# Side-chain replacements in a minibinder against a clostridial DUF503 protein

Target, a DUF503 domain-containing protein from Clostridia: MPLMVIGVGRATLRIAGARSLKDKRRVLKSLLTRLHNRFNVAAAEVGLHDRHREAEIGIACVSTAGSHADSILAAILEFLQIQGDIELIDYHTELF

Starting minibinder, 63 residues: VRRLYELVRRLRKLRLQYGALEMILEAMKRNPEHWPGITIEEIRRQMEIVRREMEEVERELRR

Predicted starting complex, target first:
Amino acid sequence: MPLMVIGVGRATLRIAGARSLKDKRRVLKSLLTRLHNRFNVAAAEVGLHDRHREAEIGIACVSTAGSHADSILAAILEFLQIQGDIELIDYHTELF
Amino acid sequence: VRRLYELVRRLRKLRLQYGALEMILEAMKRNPEHWPGITIEEIRRQMEIVRREMEEVERELRR
Repeated sequence: MPLMVIGVGRATLRIAGARSLKDKRRVLKSLLTRLHNRFNVAAAEVGLHDRHREAEIGIACVSTAGSHADSILAAILEFLQIQGDIELIDYHTELF
Repeated sequence: VRRLYELVRRLRKLRLQYGALEMILEAMKRNPEHWPGITIEEIRRQMEIVRREMEEVERELRR
């Protein structure tokens, strides 16, 4: 198998407008759809499931070059920062 | 003590890698056209490599 680099991102979000878990799920579904339309990545809620105004999103990508994986993860950071329905609180990345 | 710390840290990293591969595998099953040049079989092979590495570290931790 050729070289495979796995990029991982973890984002902590605040969803100030969500008043219930149903509201949060609607916001996250919309956000995840926008992420998947913009980038070829896997993404899902991975933490803070019981909080209606907070979420932790896991992001995974695969590439043959570490610089390309880093570029994808950096572009996702910029993308998340400009979304009007969430506030990005924290963002961490790691390559494998 | 330092060796134990390094093994725990390595295991944590391997678990993160495995979880990311699981997420990619599930995404590929739903939208295979979004992942050109990479196959489900290739992801499964990488998952097995990581799983064997995790088992090796777990064995070392039992010593």

The site was a largely hydrophobic face of the target's strands, including I6, V8, A42, A60, V62 and F96, along with polar N40 and acidic E94. The binder laid its first helix across this face, while the following loop met target N40 and V62 and the second helix reached target M1 and M4. All structures and binding effects described here were computed, not measured.

## Round 1

The first replacements were Q17L and N31R. Binder Q17, in the first helix, lay against target F96, while N31 in the loop had no steady partner. Predicted binding was stronger, and both were kept. L17 touched target I6 as well as F96, and binder L16 gained target V8; R31 made no steady contact. Leucine plausibly suited this nonpolar patch better than glutamine, although neither replacement was tested alone.

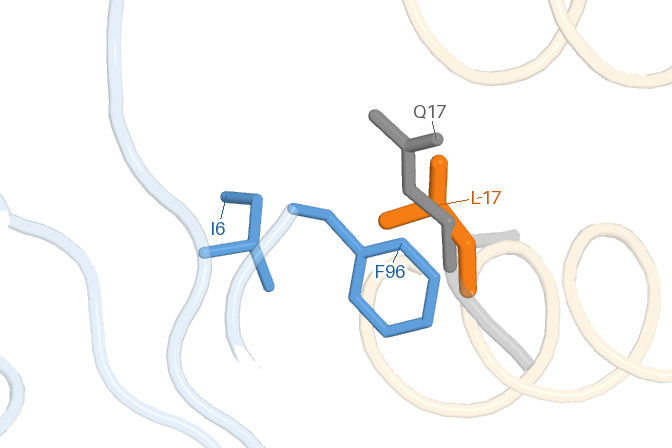
Q17L beside target I6 and F96, with the old side chain gray, the new one orange and target residues blue. Dashes in these pictures mark polar contacts in a single prediction; some don't hold up in repeat predictions, and the text doesn't count them.

## Round 2

L16I, A20G, I24V and E42S came together. Along the first helix, L16 contacted target V8 and F96, A20 grazed target I6, V8 and A60, and I24 covered target I6, A60 and V62. E42, in the second helix, met target M1. Predicted binding was far weaker than for the best design so far. Positions 20 and 24 both lost target I6, suggesting that the smaller residues left the interface underfilled.

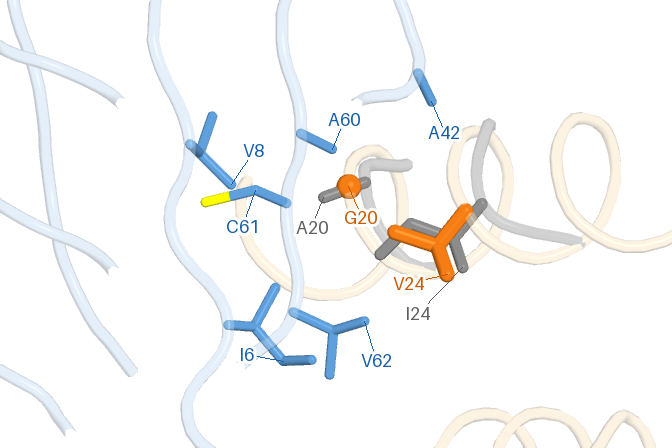
I24V and A20G near target I6, V8, A60 and V62.

## Round 3

L16Y and A20V enlarged the leucine on target V8 and F96 and the alanine skimming target I6, V8 and A60. The pair was expected to hurt greatly. Y16 hydrogen-bonded to target R10 and V20 pressed on target V8, but binder L17 lost target I6, and binder M23 lost target A43 and G58. Added bulk may have displaced the helix.

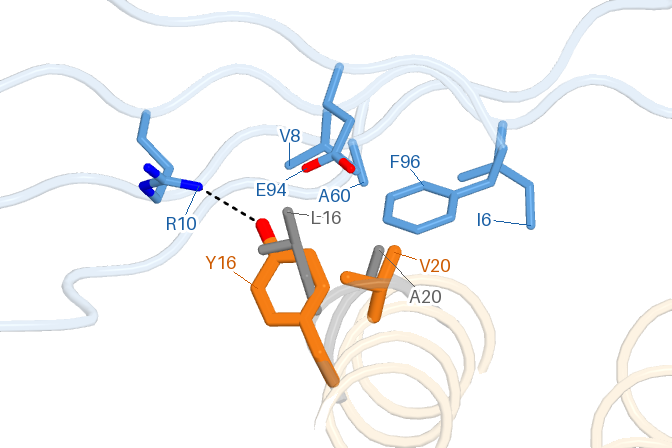
L16Y and A20V near target V8, R10, A60 and F96.

## Round 4

L17I changed only the branching of the residue resting on target I6 and F96. Predicted binding weakened, so leucine stayed. I17 kept F96 but lost I6, and binder K13 lost its salt bridge to target E94. Despite new hydrogen bonds from the binder's loop, branching next to the backbone apparently fitted less well.

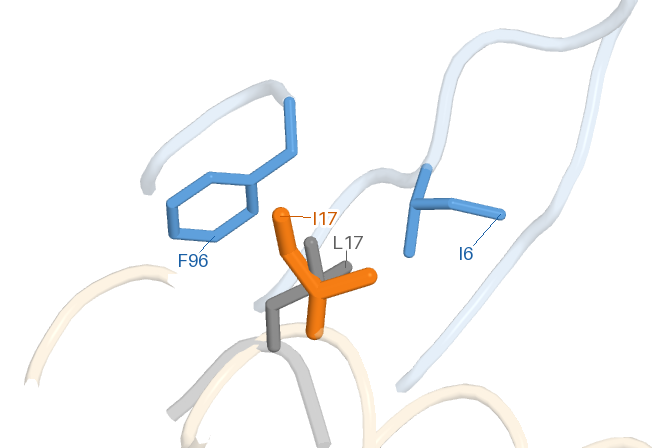
L17I beside target I6 and F96.

## Round 5

This round combined L16Q, A20L, R45K and Q46S. L16 lay on target V8 and F96, A20 sat close to the strands, and second-helix R45 and Q46 brushed target M1 and M4, respectively. Predicted binding was much weaker, and the binder could not be placed reliably. Crowding at position 20 or polarity at 16 might have been responsible.

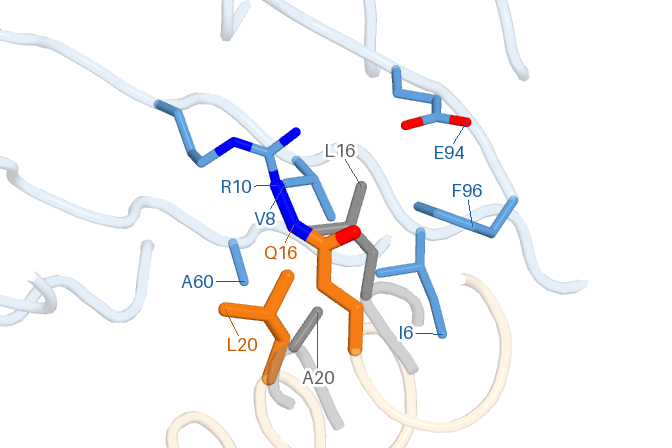
A20L and L16Q near target I6, V8, A60 and F96.

## Round 6

Y5E put an acid in place of a first-helix tyrosine with no steady target contact. Predicted binding was about the same, and Y5 stayed. The glutamate also found no partner, consistent with a position outside the interface.

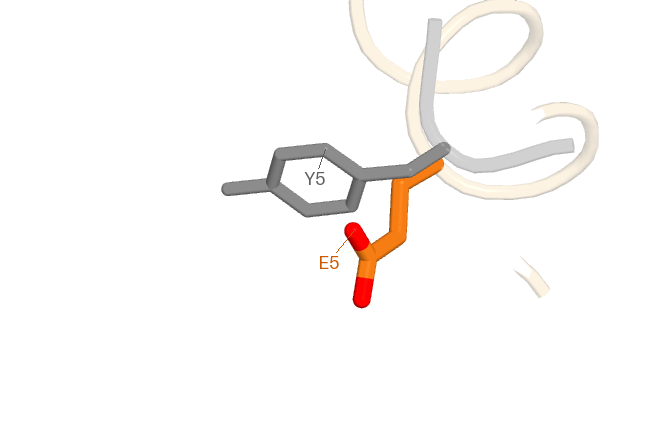
Y5E, with no target residue close enough to draw.

## Round 7

L16W and I24V were joined by H34S and I38Y in the loop. L16 touched target V8 and F96, and I24 target I6, A60 and V62; H34 hydrogen-bonded to target N40, and I38 met target V62. The set left predicted binding essentially unchanged and was not adopted. W16 spread over target V8 to R10 and H92 to E94, and Y38 added target M4, but V24 kept only V62 and S34 lost the hydrogen bond. Gains and losses may have cancelled.

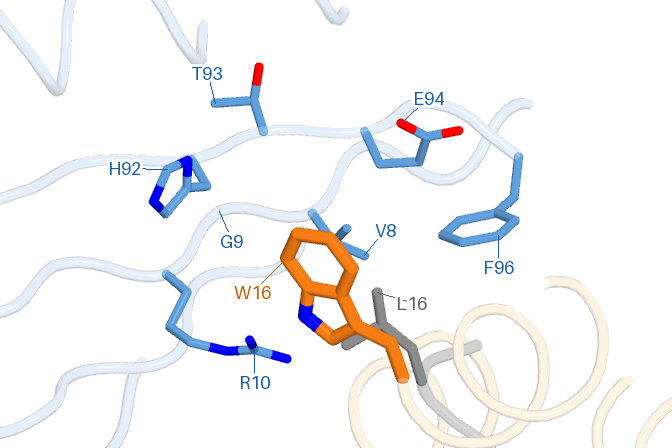
L16W among target V8, R10, H92, E94 and F96.

## Round 8

L16V shortened the side chain lying on target V8 and F96. It was expected to help and was carried forward. Valine kept both partners, while binder R12 gained a salt bridge to target E94. The smaller residue may have let that pair form, though its own contacts did not explain the gain.

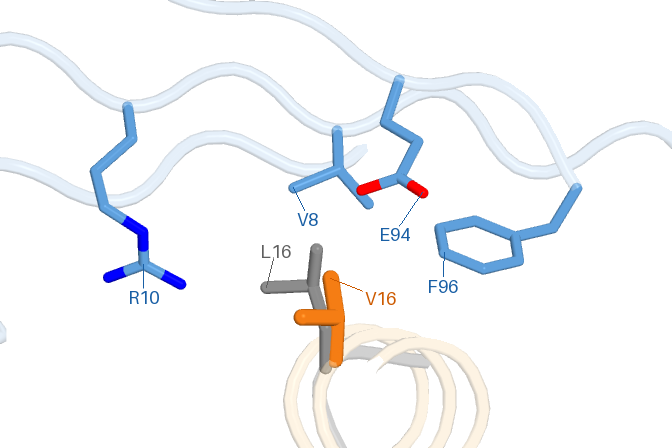
L16V near target V8, R10, E94 and F96.

## Round 9

L17M and I38T altered the leucine on target I6 and F96 and the loop isoleucine on target V62. Predicted binding was weaker. Binder M17 and I24 both lacked contact with target I6, and T38 only grazed target M4 and V62. As in round 4, uncovering I6 was a possible cause, but the polar threonine could have contributed.

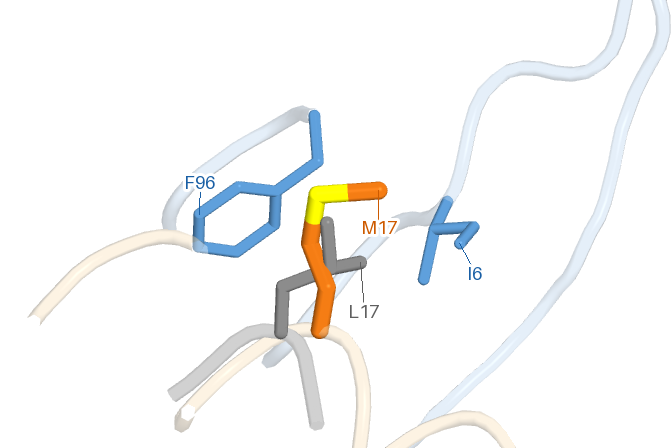
L17M beside target I6 and F96.

## Round 10

V16I, A20G, I24V and A27N all fell in the first helix. V16 met target V8 and F96, A20 skimmed the strands, I24 covered target I6, A60 and V62, and A27 touched target A42. The combination was expected to hurt. I16 and N27 kept the same partners, whereas G20 and V24 lost target I6, again suggesting looser packing.

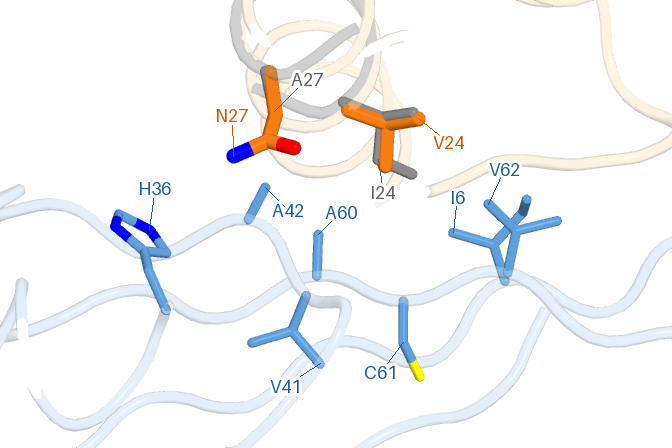
I24V and A27N near target I6, A42, A60 and V62.

## Round 11

K13R, E26A, G37N and I38V were tried together. K13 formed a salt bridge with target E94 and I38 contacted target V62; E26 and G37 had no steady partners. Predicted binding strengthened, and all four entered the best design so far. R13 kept the bridge, lay against target E94 and F96, and hydrogen-bonded to the backbone of target L95. Binder H34 gained a hydrogen bond to target N40, while V38 merely brushed target M4. Arginine's broad hydrogen-bonding tip was a likely contributor, though it was not tested separately.

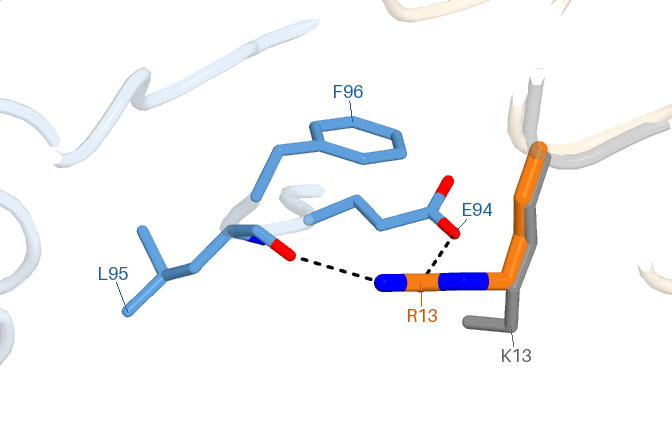
K13R beside target E94, L95 and F96.

## Round 12

The replacements were R13A, L21F, A27L and R31E. R13 engaged target E94 to F96, L21 touched target I6, A27 met target A42, and R31 by now hydrogen-bonded to the backbone of target H36. Predicted binding was far weaker, with no dependable placement of the binder. Lost arginine contacts and added bulk were both possible reasons.

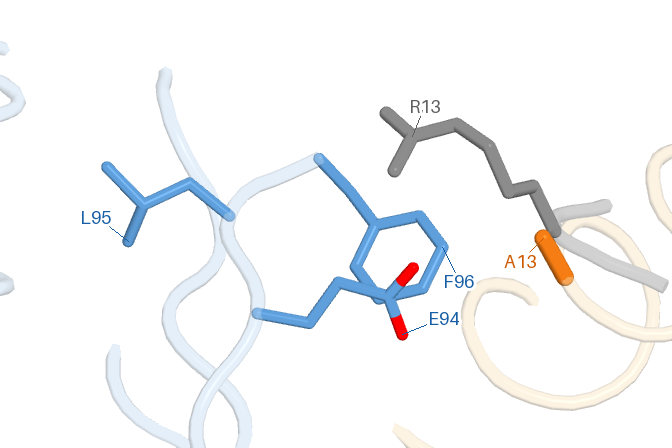
R13A beside target E94, L95 and F96.

## Round 13

V16I, I24V, H34Q and R63Q followed. V16 contacted target V8 and F96, I24 target I6, A60 and V62, and H34 target N40; terminal R63 had no steady partner. Predicted binding hardly moved, and none was kept. V24 retained only target V62, while Q34 hydrogen-bonded to the backbone of target H36. V16I and I24V thus seemed tolerable here, casting suspicion on A20G in rounds 2 and 10.

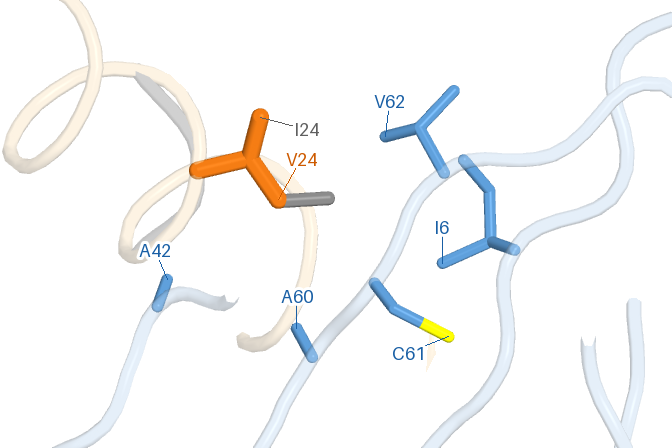
I24V near target I6, A60 and V62.

## Round 14

R12Y, R13Y, M23F and H34T replaced both arginines paired with target E94, the methionine on target A42, A43, G58 and I59, and the histidine on target N40. They were expected to hurt substantially. F23 added target A44 and A60, and T34 kept the hydrogen bonds, but both salt bridges vanished and binder V16 lost target V8. Removing the charges may have outweighed the broader packing.

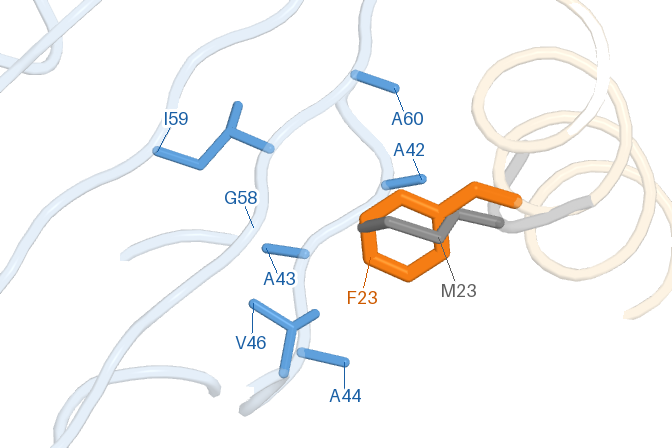
M23F over target A42 to A44 and G58 to A60.

## Round 15

V16T and A20L were combined with E42R and I43H in the second helix. V16 lay on target V8 and F96, and A20 grazed target I6, V8 and A60. I43 rested on target M4, which E42 touched lightly. Predicted binding became much weaker, and no trustworthy arrangement emerged. A20L also appeared in round 5, suggesting too little room for leucine.

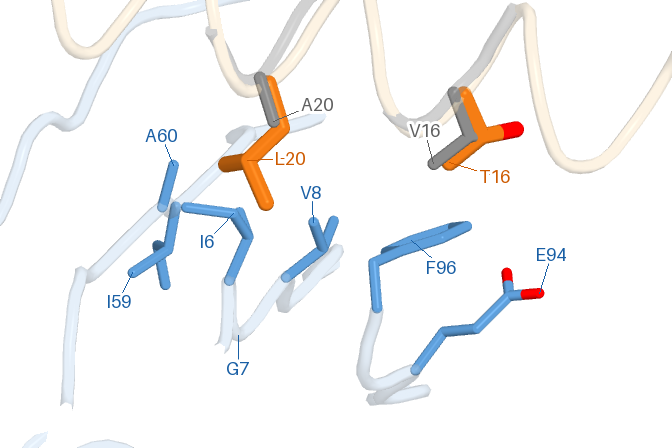
A20L and V16T, laid onto the earlier design's pose, near target I6, V8, A60 and F96.

## Round 16

M23L and W35M changed the methionine on target A42, A43, G58 and I59 and the loop tryptophan spanning target N40, V41, A42 and V62. The result was weaker predicted binding. L23 exchanged target A42 and A43 for A60, M35 held only target V41, and binder I43 lost target M4. Methionine probably could not cover the surface that the broad ring had.

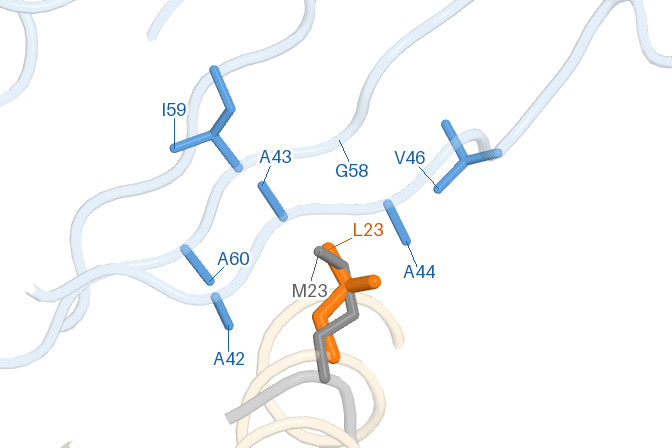
M23L over target A42 to A44 and G58 to A60.

## Round 17

R2T replaced an arginine near the binder's N-terminus that lacked steady target contact. It was expected neither to help nor to hurt, and was not retained. Threonine likewise had no partner, and the loss of a hydrogen bond between binder H34 and target N40 apparently mattered little.

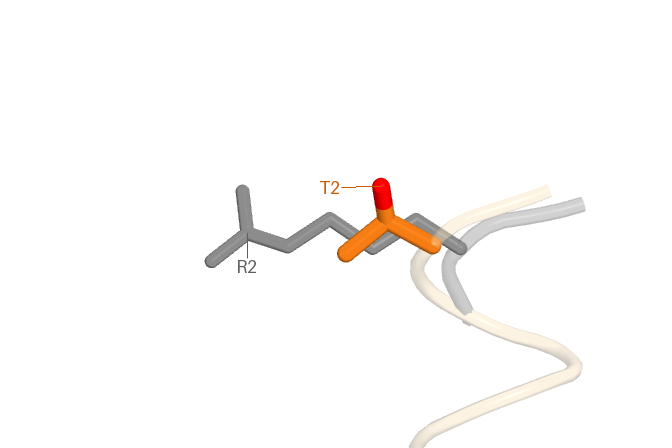
R2T, with no target residue near enough to show.

## Round 18

V16I and W35M altered the valine on target V8 and F96 and the tryptophan on target N40, V41, A42 and V62. Predicted binding was weaker. I16 kept its partners, but M35 again reached only target V41. Since V16I had been tolerated in round 13, losing tryptophan was the likelier cause.

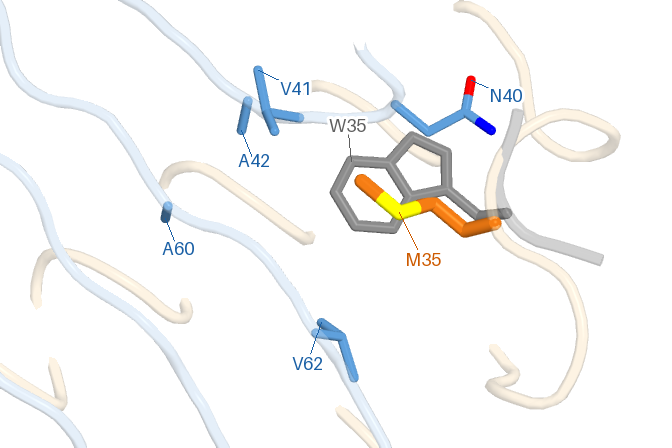
W35M near target N40, V41, A42 and V62.

## The resulting design and the target's preferences

The best design overall came from round 11. It carried K13R, L16V, Q17L, E26A, N31R, G37N and I38V, and its predicted binding was far stronger than the starting design's, with a confidently modelled interface.

Final sequence: VRRLYELVRRLRRLRVLYGALEMILAAMKRRPEHWPNVTIEEIRRQMEIVRREMEEVERELRR

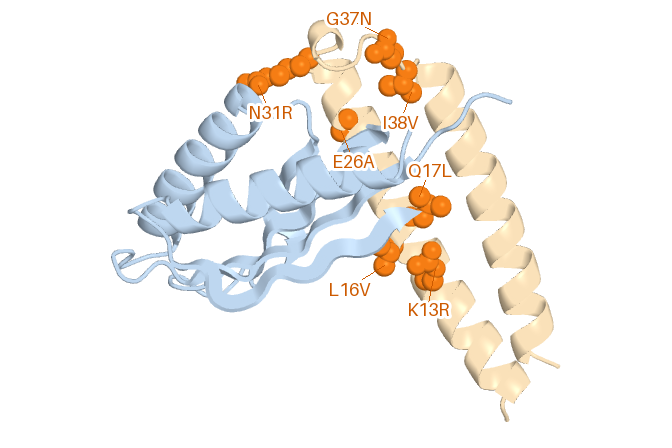
The whole final complex, with the target pale blue, the binder pale orange and side chains that differ from the start as orange spheres.

The predictions favored a closely fitted hydrophobic helix face. Single replacements supported valine over leucine at binder position 16, against target V8 and F96, and leucine over isoleucine at 17, spanning target I6 and F96. Binder L21, M23, I24 and A27 completed that face, and binder I43 covered target M4.

Evidence from combined replacements was less direct. It favored arginines at binder positions 12 and 13 beside target E94, alanine at 20, and tryptophan at 35 across target N40 to A42 and V62. Binder R31 and H34 supplied hydrogen bonds to target H36 and N40. The predictions argued against removing the charges near target E94, giving up the tryptophan, or changing the size of binder A20: every variant with glycine, valine or leucine there had weaker predicted binding.